# Nanobody mutations against an immunoglobulin V-set domain protein

The target was an immunoglobulin V-set domain-containing protein from Carnivora.

Target sequence: MLGFYFLGHSFICQKAEVRGPEGGTLTAYCKYTSGWESYKKWWCRGKHWNSCRILVKTTGSERLMKKGQASIQDDHGIRTINMTLEELRRDDADTYRCGIEKTGKDLGYKFSVIIDPGRGPPP

Starting nanobody, numbered sequentially rather than by an antibody scheme: EVQLVESGGGLVQAGESLRLSCAASGSIDSQALFGWYRQPPGKQREGVAAIIDGESTTYAESVKGRFAISKANAKNTVYLQMNSLRPEDTAVYYCKVPQSIVSYWGQGTQVTVSS

Predicted starting complex, target first:
């Protein structure tokens, strides 16, 4: 596996699999290498690159951006993208990607989201 | 509710080392990010180092190679080992846990590095 910084476009996520509880909030992190701080960051939902639906993007700044239940915030100092999905439901389980918008093909990293049964209110 | 208490700050001379501690109490996600941030005099708070899920680390470029973040697995305690300190490292150092849309911060510990 060559998930490291070579040529300055390396994009290293923490885990291939991230878990969140039903009814709660999922938090995921993606690390990037030096040089990408001012680029727009995004995350999307979908198994295939060409059909992955963008949930929300940053503006290149560290401002928290939120659209619906999804949010994203970039921390330039530690080069980490913080992504959240609120009010989780079982059907939020899917493949997601985080990425960096650039000239040409974007950089991206795929991860799975698993929804654990929450406190389980009785049906 | 999460409470964070930093300790280990002080006055040292350039080139010396300090070890900061952040003790966390309360309900913390097992996948939590623990971050060290600092606010230099007259400047905005900036990220210094983070450890995610007790394993994966990241550092600001200005401290890379000099600072090391680690976590004590059983104690919910995160450390920042600061070596080769410089006057520009003078700041109030804060521990942060961004958990969901809520971030928990400690009260801060002062680090002063004299030349």
């Amino acid at each position: 596996m060559l998930g490291f910084y070579f040529l300055g476009h390396s994009f290293i996520c923490q885990k291939a699999e991230v878990r969140g509880p039903e009814g709660g909030t999922l938090t995921a992190y993606c690390k990037y290498t030096s040089g990408w701080e001012s680029y727009k960051k995004w995350w999307c939902r979908g198994k295939h690159w060409n059909s992955c639906r963008i949930l929300v993007k940053t503006t290149g700044s560290e401002r928290l951006m939120k659209k619906g239940q999804a949010s994203i915030q970039d921390d330039h100092g530690i080069r980490t993208i913080n992504m959240t999905l609120e009010e989780l439901r079982r059907d939020d389980a899917d493949t997601y990607r985080c990425g960096i918008e650039k000239t040409g093909k974007d950089l991206g990293y795929k991860f799975s989201v698993i929804i654990d049964p929450g406190r389980g209110p009785p049906p | 509710e999460v409470q964070l208490v930093e300790s280990g700050g002080g006055l040292v001379q350039a080139g010396e080392s300090l070890r900061l501690s952040c003790a966390a109490s309360g309900s913390i996600d097992s996948q939590a990010l623990f971050g060290w941030y600092r606010q230099p005099p007259g400047k905005q708070r900036e990220g210094v180092a983070a450890i995610i899920d007790g394993e994966s680390t990241t550092y600001a470029e200005s401290v890379k190679g000099r600072f090391a973040i680690s976590k004590a697995n059983a104690k919910n305690t995160v450390y920042l080992q600061m070596n080769s300190l410089r006057p520009e490292d003078t700041a109030v150092y804060y521990c942060k846990v961004p958990q969901s849309i809520v971030s928990y911060w400690g009260q801060g510990t002062q680090v002063t590095v004299s030349s």

All structures and binding effects described here were predicted by computation, and none was measured.

## The CDR1 and CDR2 loops

The first variant, G54D in the nanobody's CDR2, was computed to be unfavorable. G54 had no lasting contact with the target, yet with aspartate there the complex could not be modelled reliably. Glycine allows backbone angles that are costly for most other residues, so the loop may have depended on it for its shape. The starting sequence remained the working design.

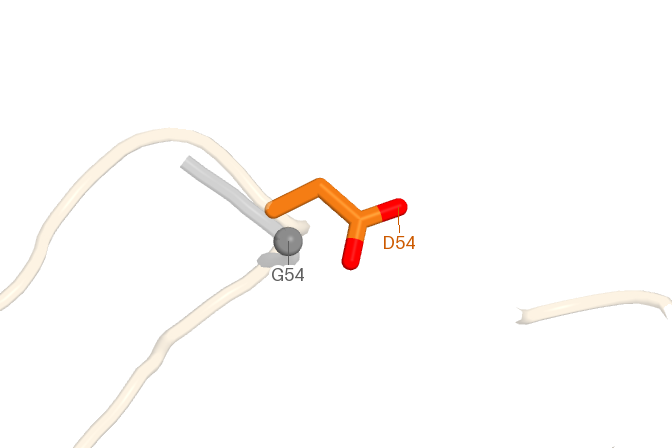
G54D, with no target residue near enough to draw; in the close-ups the old side chain is gray, the new one orange and target residues blue. Throughout, dashed lines are the polar contacts of just the one model drawn; only those that persist from model to model count as bonds in the text.

L33Y, in CDR1, was also computed to be unfavorable. The leucine had rested against the target's Y29, whereas the tyrosine variant found no dependable binding position. The larger ring may have been hard to accommodate in this version of the interface, and leucine stayed.

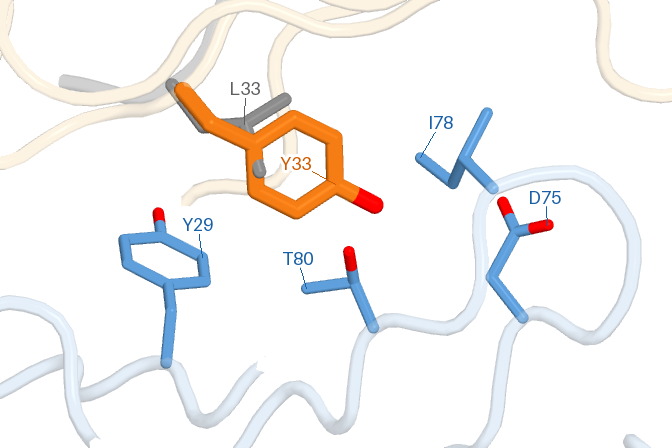
L33Y beside target residues Y29, D75, I78 and T80.

## CDR2 and CDR3 along the target's strands

T58F in CDR2 and I101T in CDR3, made together, were computed to be favorable. T58 had touched the target's I78 and hydrogen-bonded to its backbone. Phenylalanine gave up that bond but lay across G77, I78 and R79, where a loop runs into a strand. A flat ring plausibly suits the exposed backbone of a glycine and the hydrocarbon parts of its neighbors. At position 101, contact moved from the target's acidic E86, a poor partner for isoleucine, to L64.

Elsewhere, the nanobody's Y37 settled against target D75 and its S100 bonded to E86, while backbone hydrogen bonds from its Y59 and P98 to target R79 and Y29 disappeared. Neither mutation could be credited alone, and both entered the working design.

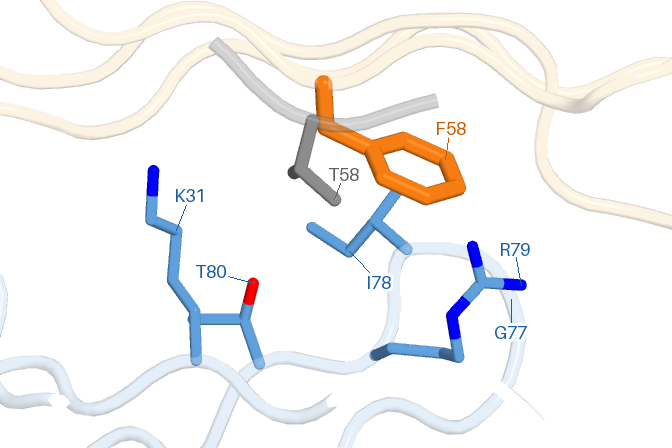
T58F with target residues K31, G77, I78, R79 and T80.

The CDR2 mutation S56R was computed to be strongly unfavorable. Serine had made hydrogen bonds to the target's Q14 and K31, and the arginine variant could not be placed with any certainty. A long, positive side chain next to K31 may have brought both crowding and repulsion.

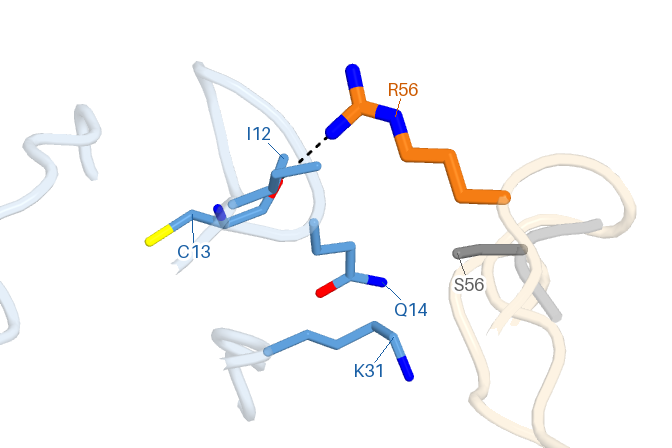
S56R near target residues I12, C13, Q14 and K31.

In CDR3, S103R was likewise computed to be strongly unfavorable. The serine had only grazed the target's Q73, but replacing it left no trustworthy model of the complex. So light a contact did not explain the loss, though there may have been too little room for arginine. Both serines were retained.

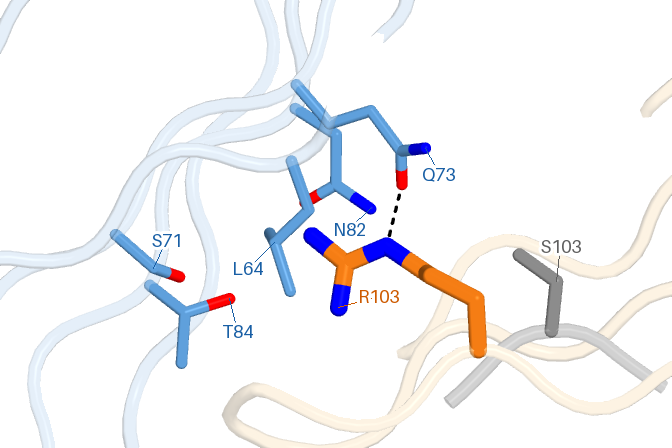
S103R with target residues L64, S71, Q73, N82 and T84.

F58L was computed to be very unfavorable. The phenylalanine's contact with target G77, I78 and R79 gave way to an uncertain binding arrangement. Leucine is also hydrophobic but is smaller and branched, which suggested that the patch needed a particular shape as well as a nonpolar partner.

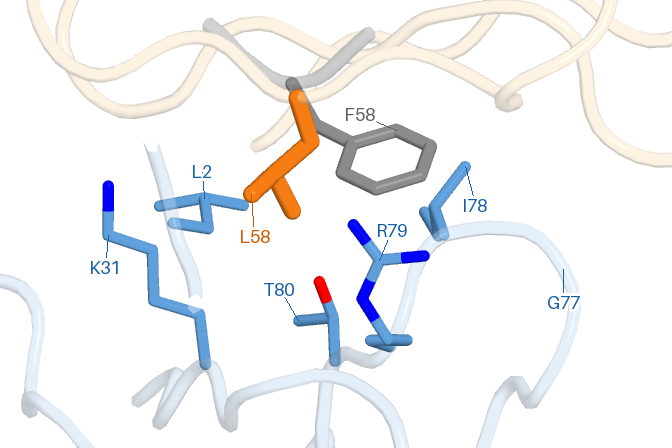
F58L among target residues L2, K31, G77, I78, R79 and T80.

F58W, too, was computed to be very unfavorable, and no reliable complex emerged. Tryptophan kept the aromatic character, but its fused rings may have been too broad to lie over the target's G77 to R79 stretch as phenylalanine had. The working design kept F58.

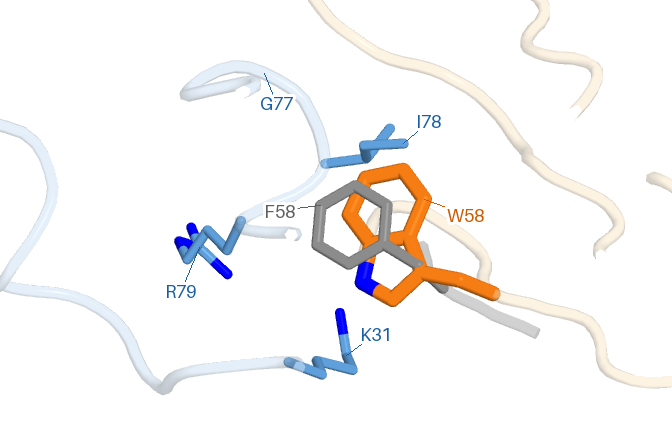
F58W with target residues K31, G77, I78 and R79.

At the base of CDR3, K96V was computed to be highly unfavorable. The lysine had formed a salt bridge with the target's D75, and the valine variant had no well-defined docking position. Being short and uncharged, valine could not replace that bridge and probably left the carboxylate short of a partner.

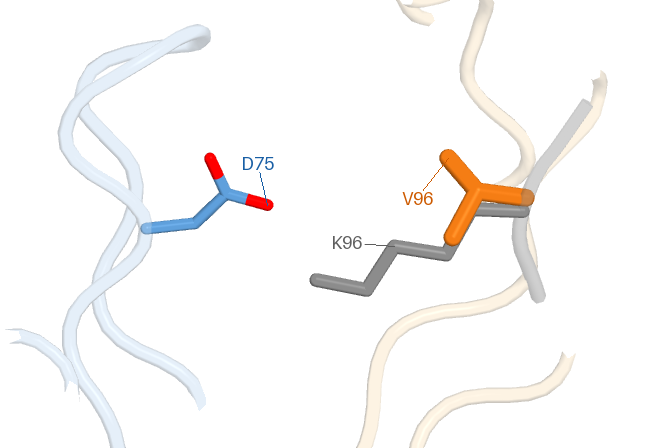
K96V near target D75, with the variant laid onto the earlier design's pose.

T101L was computed to be unfavorable. Leucine preserved the threonine's contact with target L64 and reached K66 as well, and the backbone of the nanobody's P98 regained its bond to Y29. However, the nanobody's Y37 no longer pressed against D75, and its S56 lost the bonds to Q14 and K31. The bulkier residue may have shifted the whole nanobody, so T101 stayed.

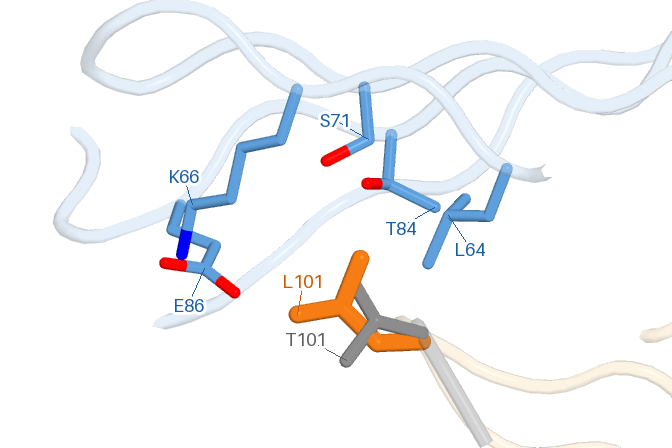
T101L with target residues L64, K66, S71, T84 and E86.

## The target's K15 loop and Y29 strand

D53Q, in CDR2, was computed to be strongly favorable. Aspartate had leaned on the target's K15 and formed a salt bridge with it, while glutamine only brushed that lysine. The nanobody's S56 also lost its hydrogen bonds to Q14 and K31. These losses did not account for the gain. One possibility was that the salt bridge had been worth little, since charged groups must shed water to pair, and that a neutral polar residue let CDR2 sit more comfortably. D53Q joined the working design.

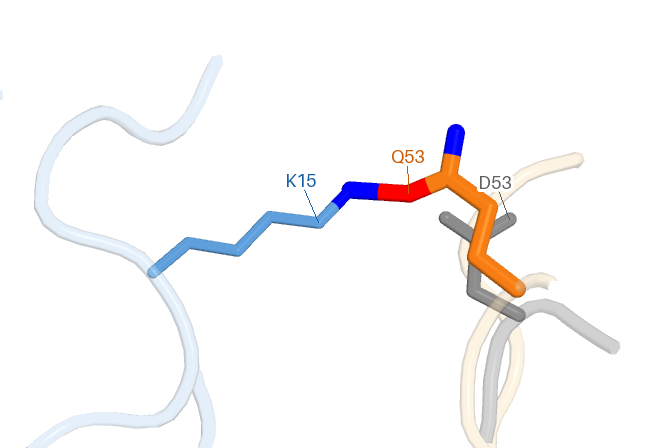
D53Q beside target K15.

The CDR3 mutation P98G was computed to be favorable. Proline had lightly touched the target's Y29 and N82, and glycine kept only a faint contact with Y29. The larger change was in CDR1, where the nanobody's Q31 gained hydrogen bonds to the backbone of target R19 and T27, and bonded to Y29 through its own backbone. Meanwhile, the nanobody's L33 left T80 and its S100 lost the bond to E86. Removing the rigid proline ring may have let CDR1 settle more closely onto the target's strands. G98 was carried forward.

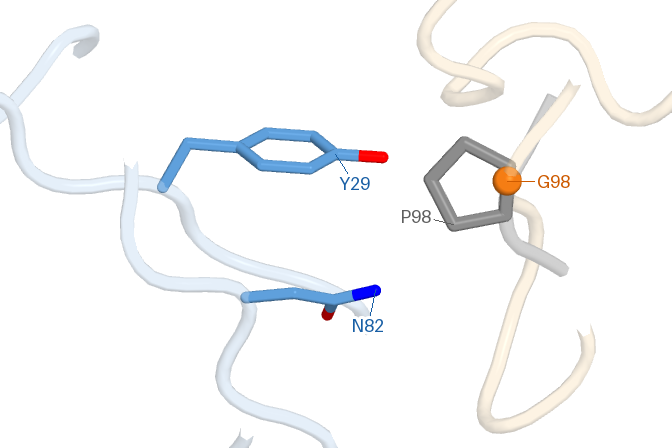
P98G with target residues Y29 and N82.

Made on this updated working design, G54D was computed to be strongly unfavorable. Neither glycine nor aspartate held a persistent contact with the target. Nearby, the backbone of the nanobody's I52 bonded to Q14, and its Q53 met K15 and bonded to the backbone of T27, while in CDR3 the S100 backbone lost its bond to T84. The rearranged neighbors were consistent with glycine setting the shape of CDR2, and it was kept.

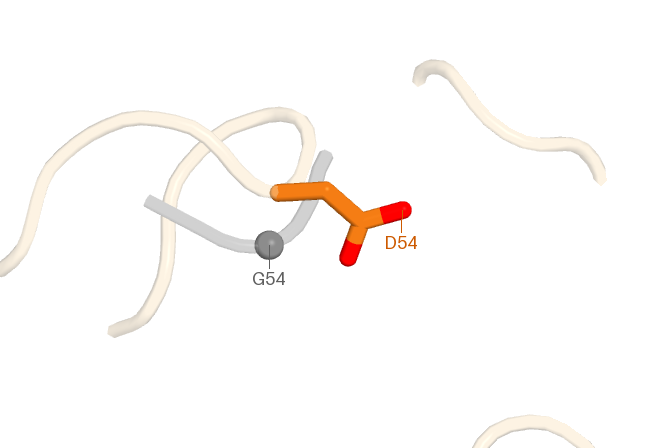
G54D, with no target residue close enough to be shown.

## Around the target's D75, K31 and I78

K96R was computed to be unfavorable. Arginine formed a salt bridge with the target's D75 just as lysine had, so the contacts offered no clear cause. Taken with the valine result, this suggested that the site wanted a positive charge and that lysine's compact amino group fitted better than a broad guanidinium.

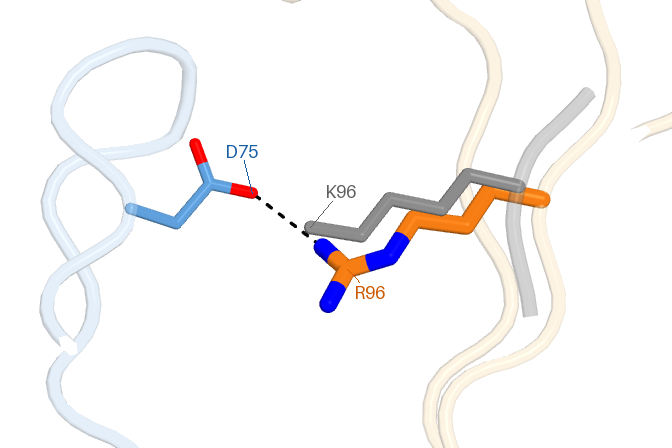
K96R beside target D75.

S56D was also computed to be unfavorable. By this stage the serine had no regular contact with the target, whereas aspartate nestled against Q14, Y29 and K31 and formed a salt bridge with K31. The nanobody's Q53 also picked up contacts with T27 and Y29. In CDR1, however, Q31 lost its bonds to target R19 and Y29, and L33 no longer lay against Y29. The new CDR2 contacts seemed to come at CDR1's expense. Since neither charge had helped at position 56, the small, neutral serine remained.

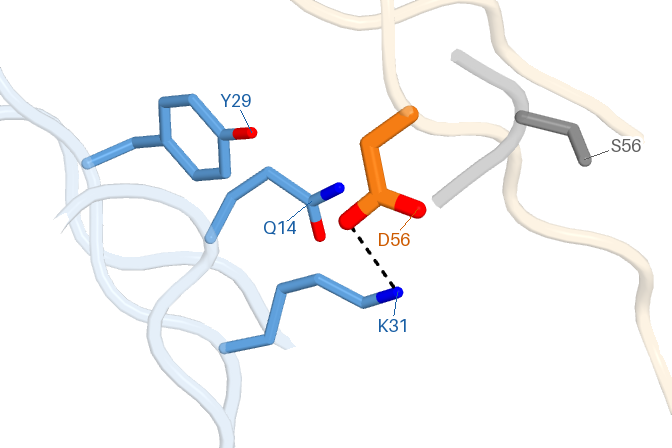
S56D with target residues Q14, Y29 and K31.

F58W, repeated on the current working design, was computed to be strongly unfavorable. Tryptophan touched the target's I78 and hydrogen-bonded to its backbone, but lost the phenylalanine's contacts with G77 and R79. The nanobody's Q53 gained contacts with T27 and Y29, and its S56 bonded to Q14. Against this, bonds from its Q31, E55 and S100 to target R19, Q14 and T84, respectively, were lost. The larger ring appeared unable to cover the same patch, with effects that spread to all three CDRs, and F58 stayed.

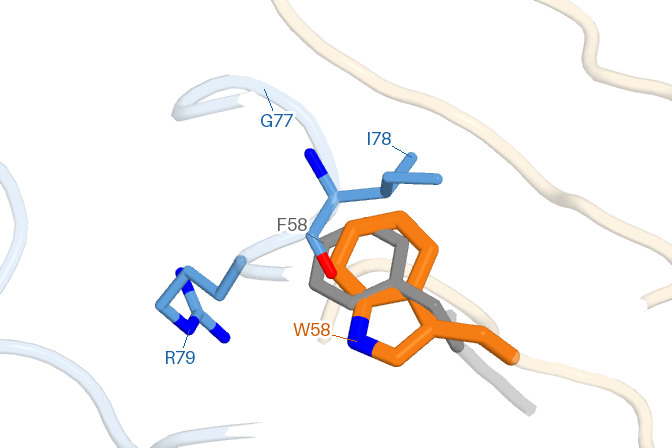
F58W against target residues G77, I78 and R79.

## CDR2 beside the target's Q14

Q53G was computed to be very unfavorable. Although glutamine had made only glancing contact with the target's K15, the glycine variant gave no credible bound structure. The benefit of D53Q was therefore unlikely to have come simply from removing the acid. A glycine next to G54 may have made the loop too flexible.

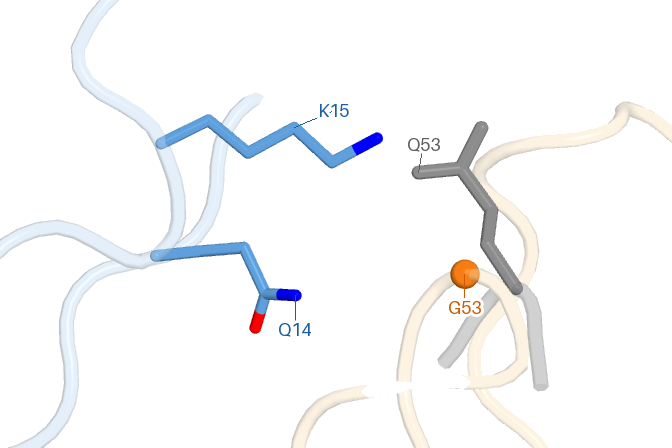
Q53G near target residues Q14 and K15.

For I52G, the effect was again computed to be very unfavorable. Isoleucine had fitted against the target's Q14 and Y29, and without it the nanobody's position became uncertain. Glycine probably both emptied that space and loosened CDR2. The working design retained I52 and Q53.

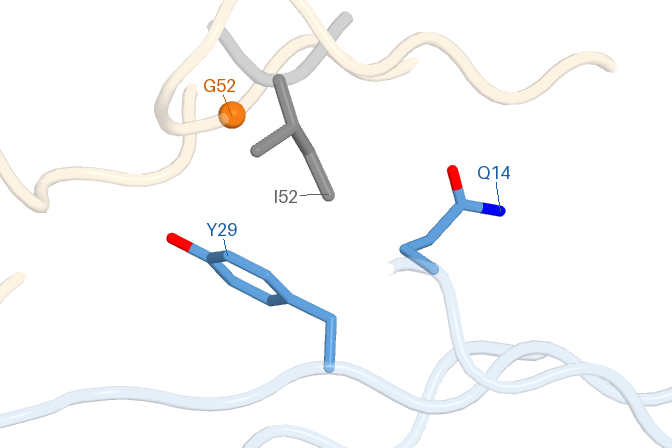
I52G with target residues Q14 and Y29.

## CDR1 and CDR3 on the target's sheet

The pair F34M in CDR1 and S100F in CDR3 was computed to be unfavorable. Neither residue at position 34 engaged the target consistently. The S100 backbone had bonded to target N82 and T84; phenylalanine kept the T84 bond and lay against T25, but gave up N82. The nanobody's S56 and T57 gained bonds to K31 and its Q31 leaned on T27, while the bonds from Q31 to R19 and from E55 to Q14 were lost. The cost could have come from either mutation, and neither was adopted.

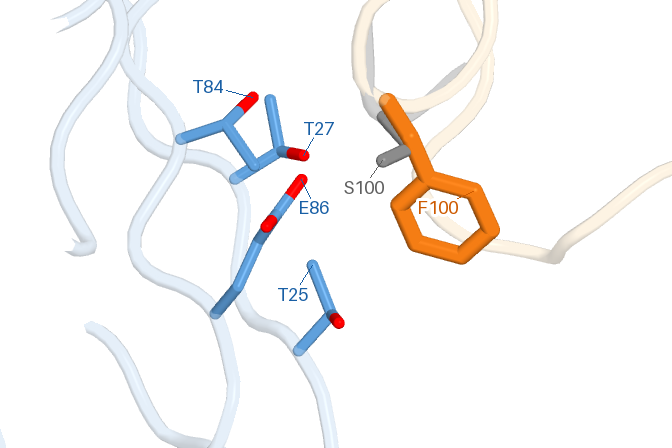
S100F with target residues T25, T27, T84 and E86.

On this working design, L33Y was computed to be about neutral. Leucine had sat against the target's Y29 and I78, with a backbone bond to Y29. Tyrosine kept the side-chain contacts and lost that bond, but its hydroxyl could reach D75. The nanobody's Q31 gained contact with L26 and T27 while losing its R19 bond, and both S100 and T101 lost their contacts with T84. Gains and losses apparently balanced, so leucine stayed. The contrast with the earlier L33Y result suggested that tolerance of the ring depended on the surrounding design.

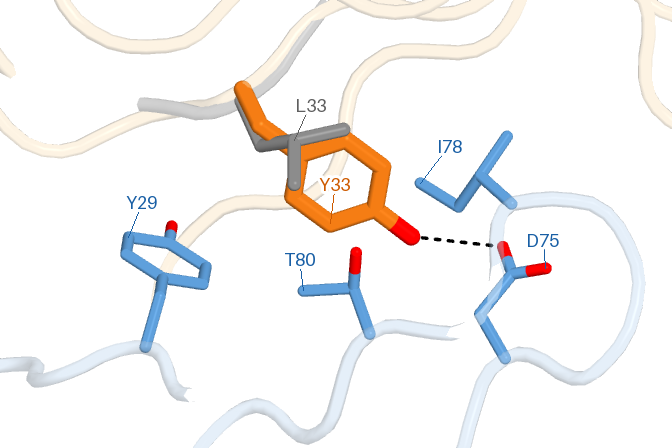
L33Y among target residues Y29, D75, I78 and T80.

## The whole interface

The best design carried D53Q, T58F, P98G and I101T. It was computed to be far more favorable than the starting nanobody, and its interface was predicted with confidence.

Final sequence: EVQLVESGGGLVQAGESLRLSCAASGSIDSQALFGWYRQPPGKQREGVAAIIQGESTFYAESVKGRFAISKANAKNTVYLQMNSLRPEDTAVYYCKVGQSTVSYWGQGTQVTVSS

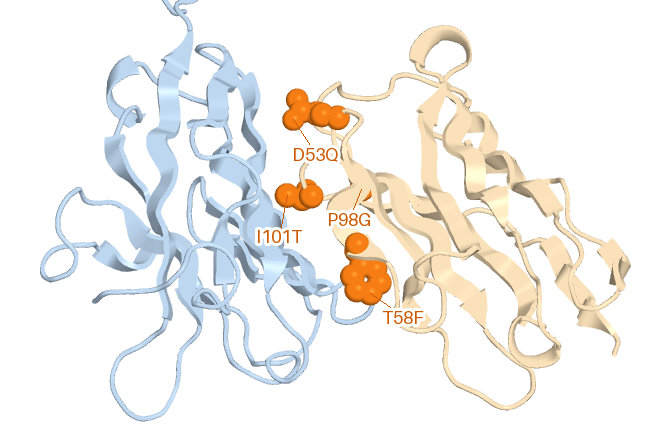
The final complex, with the target in pale blue, the nanobody in pale orange and the side chains that differ from the start as orange spheres.

The predictions favored a nonpolar core built around the target's Y29 and I78. The nanobody supplied it with L33, Y37, A50 and I52, together with F58 across target G77, I78 and R79. Position 58 needed phenylalanine's shape, with both leucine and tryptophan computed to be much poorer. The target's D75 was best served by lysine at 96, alongside a hydrogen bond from Y37.

Around that core, the models favored mostly small or neutral polar residues. The nanobody's Q31 bonded to target R19, T27 and Y29, and its E55 to Q14. In CDR3, the S100 backbone bonded to N82 and T84, and threonine at 101 suited L64 and T84 better than leucine did. Glutamine was preferred at 53, serine at 56 and 103, and glycine at 54 and 98.

The predictions argued against aspartate at 54, either charge at 56, arginine at 96 or 103, and cutting positions 52 or 53 back to glycine. They also gave no reason to chase salt bridges with the target's K15 or K31: the design improved when the first was given up and worsened when the second was added.